Researcher: The target is a Tol-pal system-associated acyl-CoA thioesterase from Alphaproteobacteria: MLHRFECRVYYDEVDFGGIVYYANYLKYIERARTEYVRDLGVDQTVLKDQGLVFAVKKLDADYLRPAKFDDVIRVETGLSAVTGARFFMEQNIWRKDEHLFACAVTIVCLTDLGKPARIPAEIRRKLQKNCA

The starting nanobody, numbered sequentially along its chain, is: QVQLQESGGGLVQAGGSLRLSCATSTHLRSLSKVAWFRQAPGKEREFVAVLNPRFDLTDYANSVKNRFTISRDNAKNTVYLQMNSLKPEDTAVYYCAARPRIGYPYDSESAYNWGQGTQVTVSS

Predicted starting complex, target first:
Amino acid sequence: MLHRFECRVYYDEVDFGGIVYYANYLKYIERARTEYVRDLGVDQTVLKDQGLVFAVKKLDADYLRPAKFDDVIRVETGLSAVTGARFFMEQNIWRKDEHLFACAVTIVCLTDLGKPARIPAEIRRKLQKNCA
Amino acid sequence: QVQLQESGGGLVQAGGSLRLSCATSTHLRSLSKVAWFRQAPGKEREFVAVLNPRFDLTDYANSVKNRFTISRDNAKNTVYLQMNSLKPEDTAVYYCAARPRIGYPYDSESAYNWGQGTQVTVSS
């Protein structure tokens, strides 16, 4: 399932050259991931009560064209694979038909002590149903 | 846009081996998936194996597990299918397919590019 999240680029997100500061792309895709898991019915507060959290393990990003002040951008999120402790997403940012940013994201399930843990079975099933 | 060219098909006796190649017109890191499918006469096209180059993940159809291995050579922009312990039921046209990661809107069908196929015939 392909998930879409829209936002507008505001002044505090652009740098000296009038384009989005590179780190802010990570915030856009993080917001999109939050809404993605919410829309799947995954309640991260329940996960936290079990002593578990989802964390970013790895990002592999390509900055293709700059986003600018007042752009309306669209983050598209697709789930590529799920294992026992990890899931893998491809997240892309568009302005209309222009591809601005592409990122391969590895998410890992961790304990409170930062050790890898298995994704709870109910959550893993919800994720697996949405693998492309 | 992404061009795929299969090679390495042919006639082989049961129990033999073949290695198929799929040369891509782009770097493998620009692809989200490269997969092999096959189609026997009078049958529907079926999945054989897939590689996700960015995550380095592979998967196989149950009918070929432990006999077929998908691999790659990034320098040659080529994905391979090593087929061992071949059986007559492996006889089919084998197709390479790839999904681009960049430059295309994500959708299920228009995102895949297909090669023209290579014939594999396994005689008893």
């Amino acid at each position: 399932m392909l998930h879409r999240f829209e936002c507008r680029v505001y002044y505090d997100e652009v740098d000296f050259g009038g384009i989005v500061y590179y780190a802010n792309y990570l915030k856009y895709i993080e917001r999109a991931r939050t809404e993605y898991v919410r829309d799947l019915g995954v309640d991260q507060t329940v996960l936290k009560d079990q002593g578990l959290v989802f964390a970013v393990k790895k990002l592999d990003a390509d900055y293709l064209r700059p986003a600018k002040f007042d752009d309306v951008i669209r983050v598209e999120t697709g789930l590529s694979a799920v294992t026992g402790a990890r899931f893998f997403m491809e997240q892309n940012i568009w302005r209309k038909d222009e591809h601005l940013f592409a990122c391969a994201v590895t998410i890992v399930c961790l304990t409170d002590l930062g050790k890898p843990a298995r994704i709870p079975a109910e959550i893993r099933r919800k994720l697996q149903k949405n693998c492309a | 846009q992404v061009q795929l060219q299969e090679s390495g098909g042919g006639l082989v006796q049961a129990g033999g081996s073949l290695r198929l190649s799929c040369a891509t017109s782009t770097h493998l890191r620009s692809l989200s998936k490269v997969a092999w499918f096959r189609q026997a006469p009078g049958k529907e096209r079926e999945f054989v194996a897939v590689l996700n180059p960015r995550f380095d993940l592979t998967d196989y159809a149950n009918s070929v597990k432990n006999r077929f291995t998908i691999s790659r050579d990034n320098a040659k922009n080529t994905v391979y299918l090593q087929m061992n312990s071949l059986k007559p039921e492996d006889t089919a046209v084998y197709y390479c397919a790839a999904r681009p990661r960049i430059g295309y809107p994500y959708d299920s069908e228009s995102a895949y590019n297909w090669g023209q196929g290579t014939q594999v015939t396994v005689s008893s």

How does it sit?

Modeller: It has no reliably predicted position on the target. All structures and outcomes here are computed, not measured. Each round is compared with the template, the best design so far.

Researcher: Would the binder bind better or worse after R to S at position 29?

Modeller: Neither, it should be similar. CDR1 loses a positive charge, but neither version settles on the target, so there are no contacts to interpret. The template keeps R29.

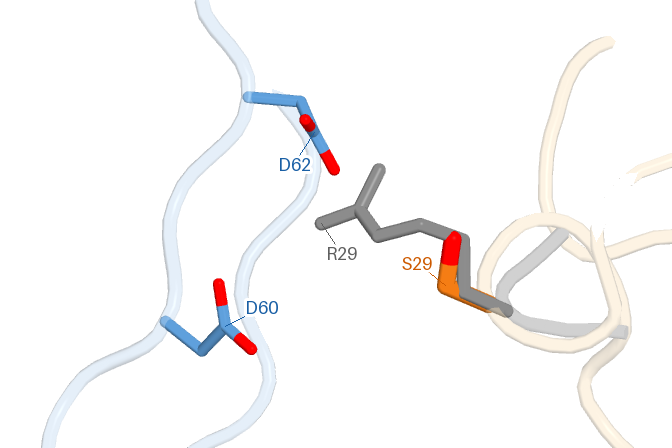
R to S at position 29 with target D60 and D62; close-ups show old side chains gray, new ones orange and target residues blue. Throughout, dashed lines are the polar contacts of just the one model drawn; the discussion ignores those that don't recur across predictions.

Researcher: Is the variant with R to L at 29, G to N at 103 and Y to P at 106 predicted to bind better?

Modeller: No, predicted worse. Losing glycine and adding proline could restrict CDR3, but without a dependable pose the cause is unclear. None is kept.

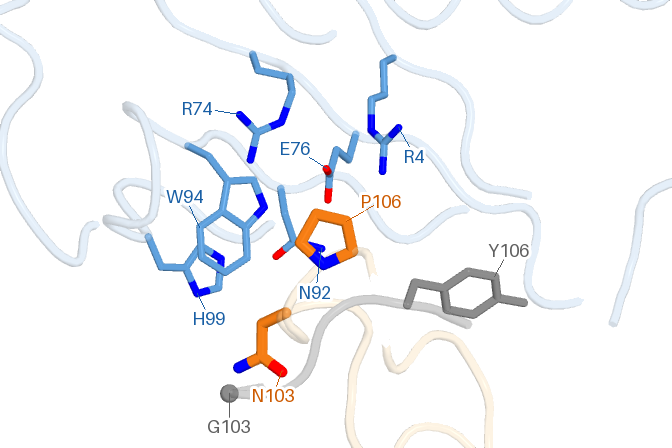
G to N at 103 and Y to P at 106, old binder overlaid on the new pose, with target E76, N92 and W94.

Researcher: Does K to F at position 33 cost us anything?

Modeller: Yes, predicted binding drops, so K33 stays. An aromatic ring replaces a CDR1 charge, but the placement remains too uncertain to explain the loss.

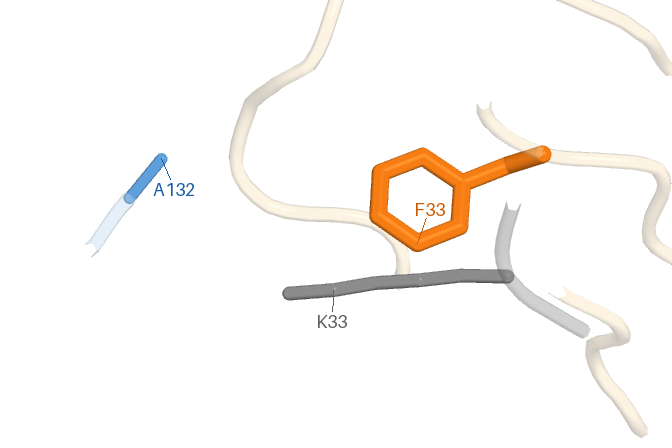
K to F at position 33 with target A132.

Researcher: What do F to L at 55 and L to T at 57 do to affinity?

Modeller: They are predicted to reduce it. Both shrink hydrophobic CDR2 side chains, though there are still no trustworthy contacts to consult. The template stands.

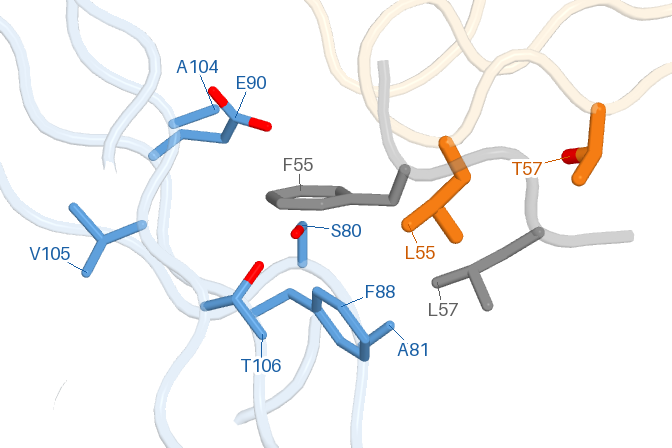
F to L at 55 and L to T at 57 with target F88, E90 and A104.

Researcher: Better or worse after L to F at 57 and Y to F at 106?

Modeller: Worse, the prediction says. A ring added in CDR2 and a hydroxyl removed in CDR3 leave the pose unresolved, and their effects cannot be separated. Both are dropped.

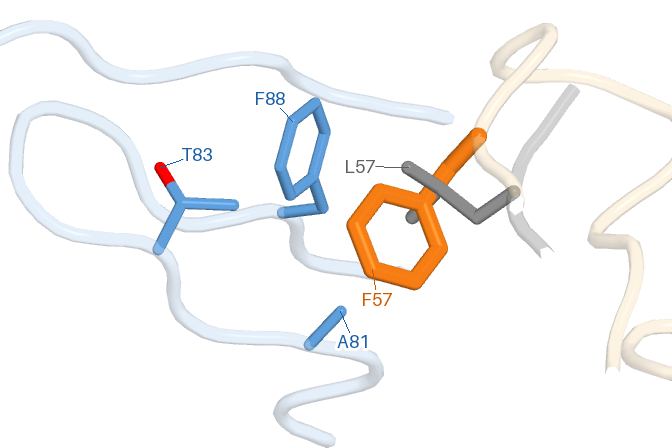
L to F at position 57 with target A81, T83 and F88.

Researcher: Is N to W at position 52 predicted to give a better binder?

Modeller: Yes, far better. The nanobody now takes a defined position, with W52 in CDR2 lying against target S80 and A81. Those small strand residues plausibly leave room for a broad indole ring to cover surface that asparagine cannot. This becomes the template.

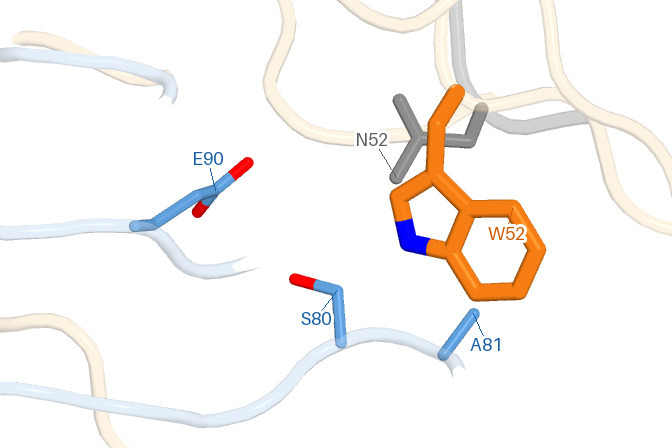
N to W at position 52 with target S80, A81 and E90.

Researcher: Do W to Y at 52 and R to Y at 54 cost us binding?

Modeller: Yes, a large predicted loss. Binder Y52 touches target A81 but no longer S80. Binder R54 forms salt bridges with target D60 and D62, whereas Y54 rests on target A104. In CDR3, R101 switches from target D62 to E90, and P105 leaves target W94. Either substitution could be responsible, and neither is kept.

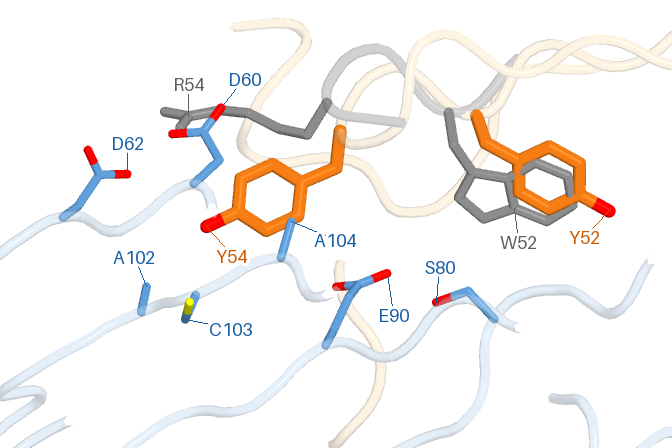
W to Y at 52 and R to Y at 54 with target D60, D62, S80 and A104.

Researcher: What does R to F at 54 alone do to affinity?

Modeller: It sharply reduces predicted affinity. Binder F54 leans on target D60 and A104, but the salt bridges are gone. Binder R101 gains a bridge to target E90, and binder I102 and Y104 reach target S80 and H99, without making up the loss. A bulky ring seems a poor neighbour for aspartates left without a charged partner. R54 stays.

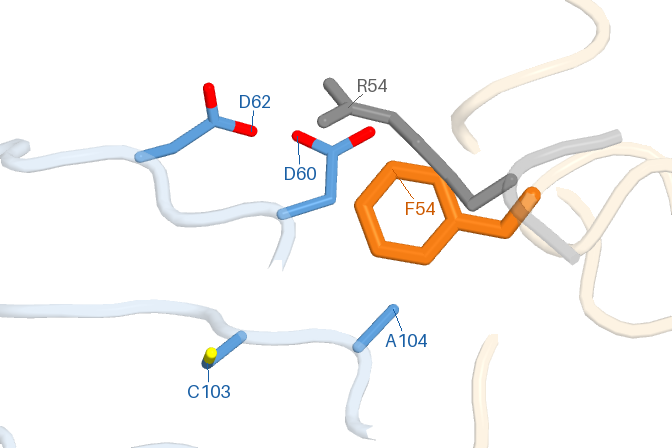
R to F at position 54 with target D60, D62 and A104.

Researcher: Better or worse after P to S at position 105?

Modeller: Neither, it should be comparable. The proline sits against target W94, which serine only grazes. Meanwhile binder R101 pairs with target E90, binder I102 meets target S80, and the binder's G103 backbone hydrogen-bonds to target N92. The gains may offset the lost packing. The template is unchanged.

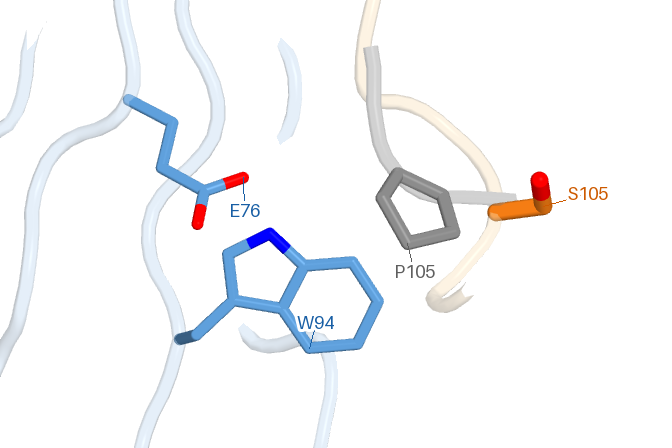
P to S at position 105 with target E76 and W94.

Researcher: Is F to G at 55 with L to D at 57 predicted to bind better?

Modeller: No, far worse, and the predicted pose becomes unreliable. In the template, F55 covers target F88, M89, E90, A104 and V105, while L57 also presses on target F88. Removing the ring and putting a charge beside this largely nonpolar patch probably dismantles an anchor. Both are discarded.

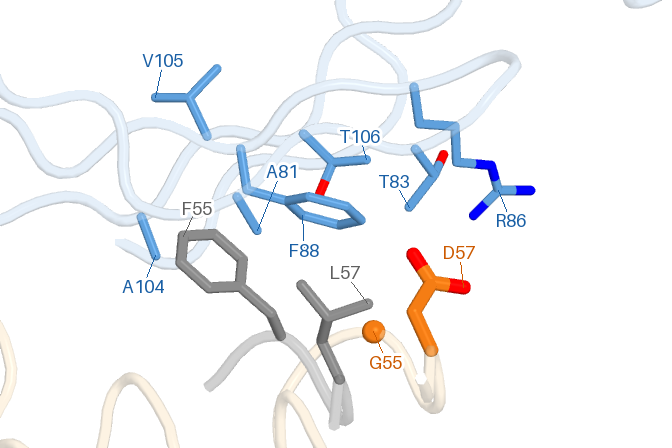
F to G at 55 and L to D at 57 with target F88, A104 and V105.

Researcher: Is there a cost to I to L at 102, Y to F at 104 and P to S at 105?

Modeller: No, predicted binding improves. Binder I102 contacts target L64; L102 instead lies on target G78, S80 and A132, with a backbone hydrogen bond to target N92. Binder Y104 only brushes target W94, whereas F104 nestles against target N92, H99 and A102. Binder S105 again loosens contact with W94, while binder L57 reaches target T83 and binder R101 engages target E90.

Since the serine alone changes little, the other substitutions may help CDR3 fit these strands, though neither is isolated. All three enter the template.

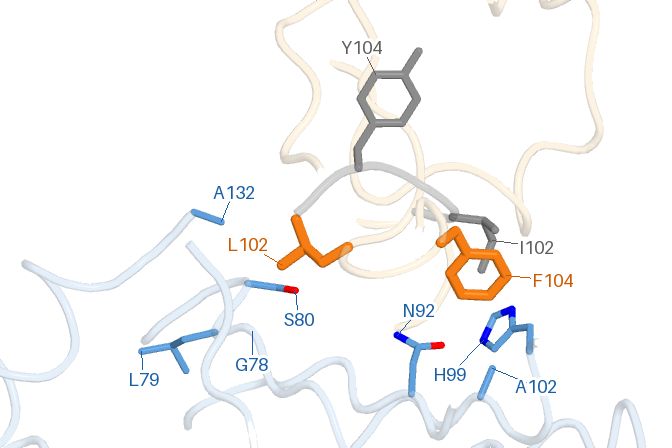
I to L at 102 and Y to F at 104, old binder overlaid on the new pose, with target G78, S80, N92 and H99.

Researcher: What do R to P at 54 and F to W at 104 do to affinity?

Modeller: They raise it, as modelled. Binder W104 stays against target H99 and A102 and hydrogen-bonds to target N92, which phenylalanine's ring cannot do. Binder P54 gives up the bridges to target D60 and D62 and only skims target E90 and A104. Binder R101 also leaves D62, but in CDR1, R29 now pairs with that aspartate and S32 hydrogen-bonds to target E90.

So arginine at 54 is dispensable here, perhaps because compact proline, unlike the aromatics, lets another arginine take over. The credit cannot be divided, and both are carried forward.

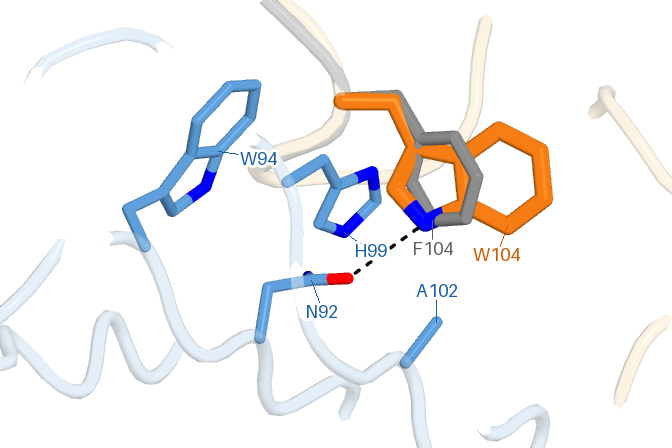
F to W at position 104 with target N92, H99 and A102.

Researcher: Better or worse after R to S at 29 and F to R at 55?

Modeller: Far worse, apparently, with no stable predicted placement. The template's R29 bridges target D60 and D62, and its F55 spans target S80, F88, M89, E90 and A104. Serine removes a charge pair while arginine puts charge on a packing surface. The serine's harmlessness in the unsettled starting design need not carry over, so either may contribute. The template stands.

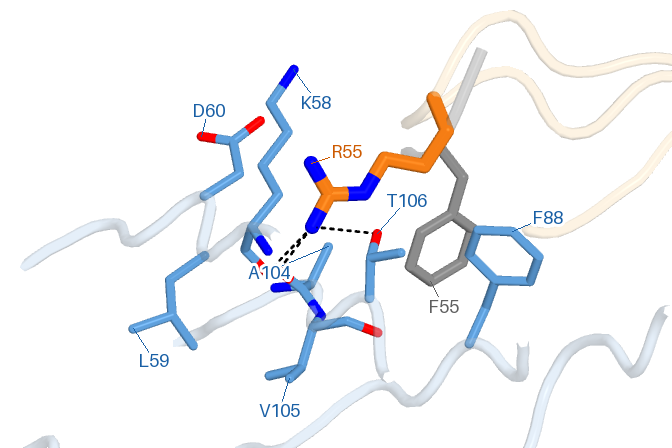
F to R at position 55 with target D60, F88 and A104.

Researcher: Is the variant with L to R at 57, S to N at 108 and E to P at 109 predicted to be better?

Modeller: No, predicted worse. Binder R57 retains leucine's contact with target F88 but loses T83. In CDR3, N108 loses serine's faint touch on target L2, and position 109 has no lasting contact either way. Poorer packing at 57 is plausible, but so is proline altering the loop. None is kept.

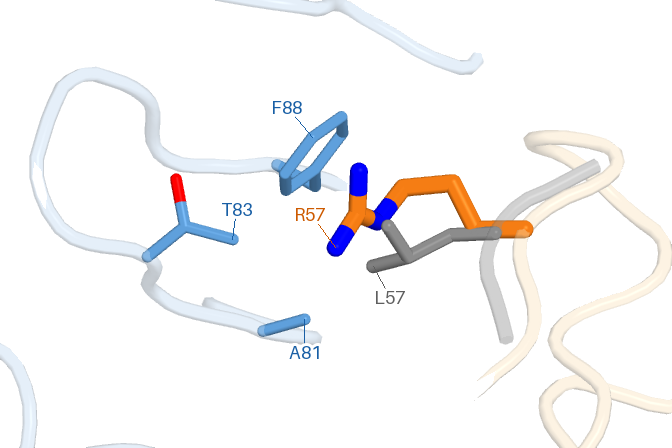
L to R at position 57 with target T83 and F88.

Researcher: Do S to R at 32 and L to S at 57 cost us anything?

Modeller: Yes, predicted binding falls steeply and the pose becomes uncertain. The template's S32 hydrogen-bonds to target E90, and its L57 covers target T83 and F88. Arginine may be too long for that spot despite its complementary charge, and serine offers little nonpolar surface. Both are dropped.

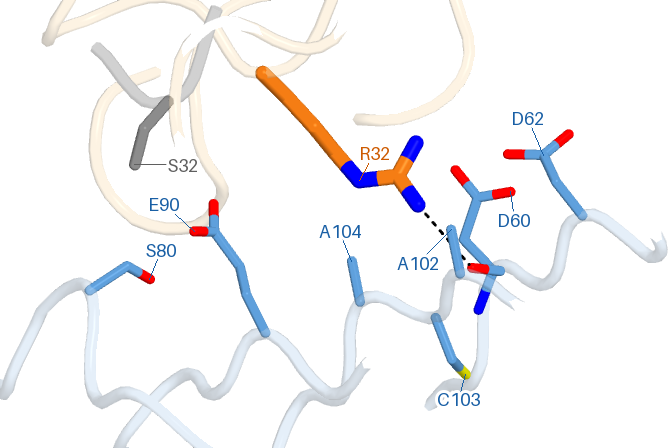
S to R at position 32 with target D60, D62 and E90.

Researcher: Which design is best overall?

Modeller: The template from round 12, with W52, P54, L102, W104 and S105. It has a confidently modelled interface and is predicted to bind far better than the start: QVQLQESGGGLVQAGGSLRLSCATSTHLRSLSKVAWFRQAPGKEREFVAVLWPPFDLTDYANSVKNRFTISRDNAKNTVYLQMNSLKPEDTAVYYCAARPRLGWSYDSESAYNWGQGTQVTVSS

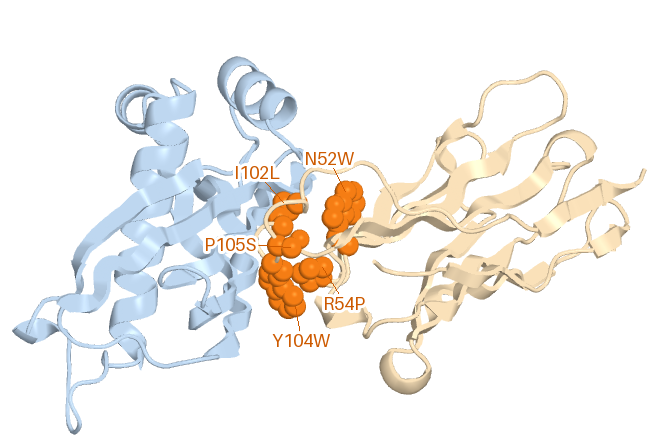
The final complex, target pale blue and binder pale orange, with side chains differing from the start as orange spheres.

Researcher: What does this target want from a binder?

Modeller: The predictions favor aromatic and aliphatic side chains laid across its strands. In CDR2, tryptophan at 52 has the clearest support, covering target A81 and hydrogen-bonding to the backbone of target S80. Phenylalanine at 55 and leucine at 57 cover the patch around target F88.

In CDR3, they favor leucine at 102 over target G78 and tryptophan at 104 by target N92 and H99. Backbone hydrogen bonds run from binder L102 to target E90 and N92, and from binder G103 to target W94. The target's acids need partners: binder R29 for D60 and D62, and binder R101 with a small polar S32 for E90.

The predictions disfavor aromatics at 54 and small or charged replacements at 55 and 57, although those last two positions only ever change alongside other substitutions.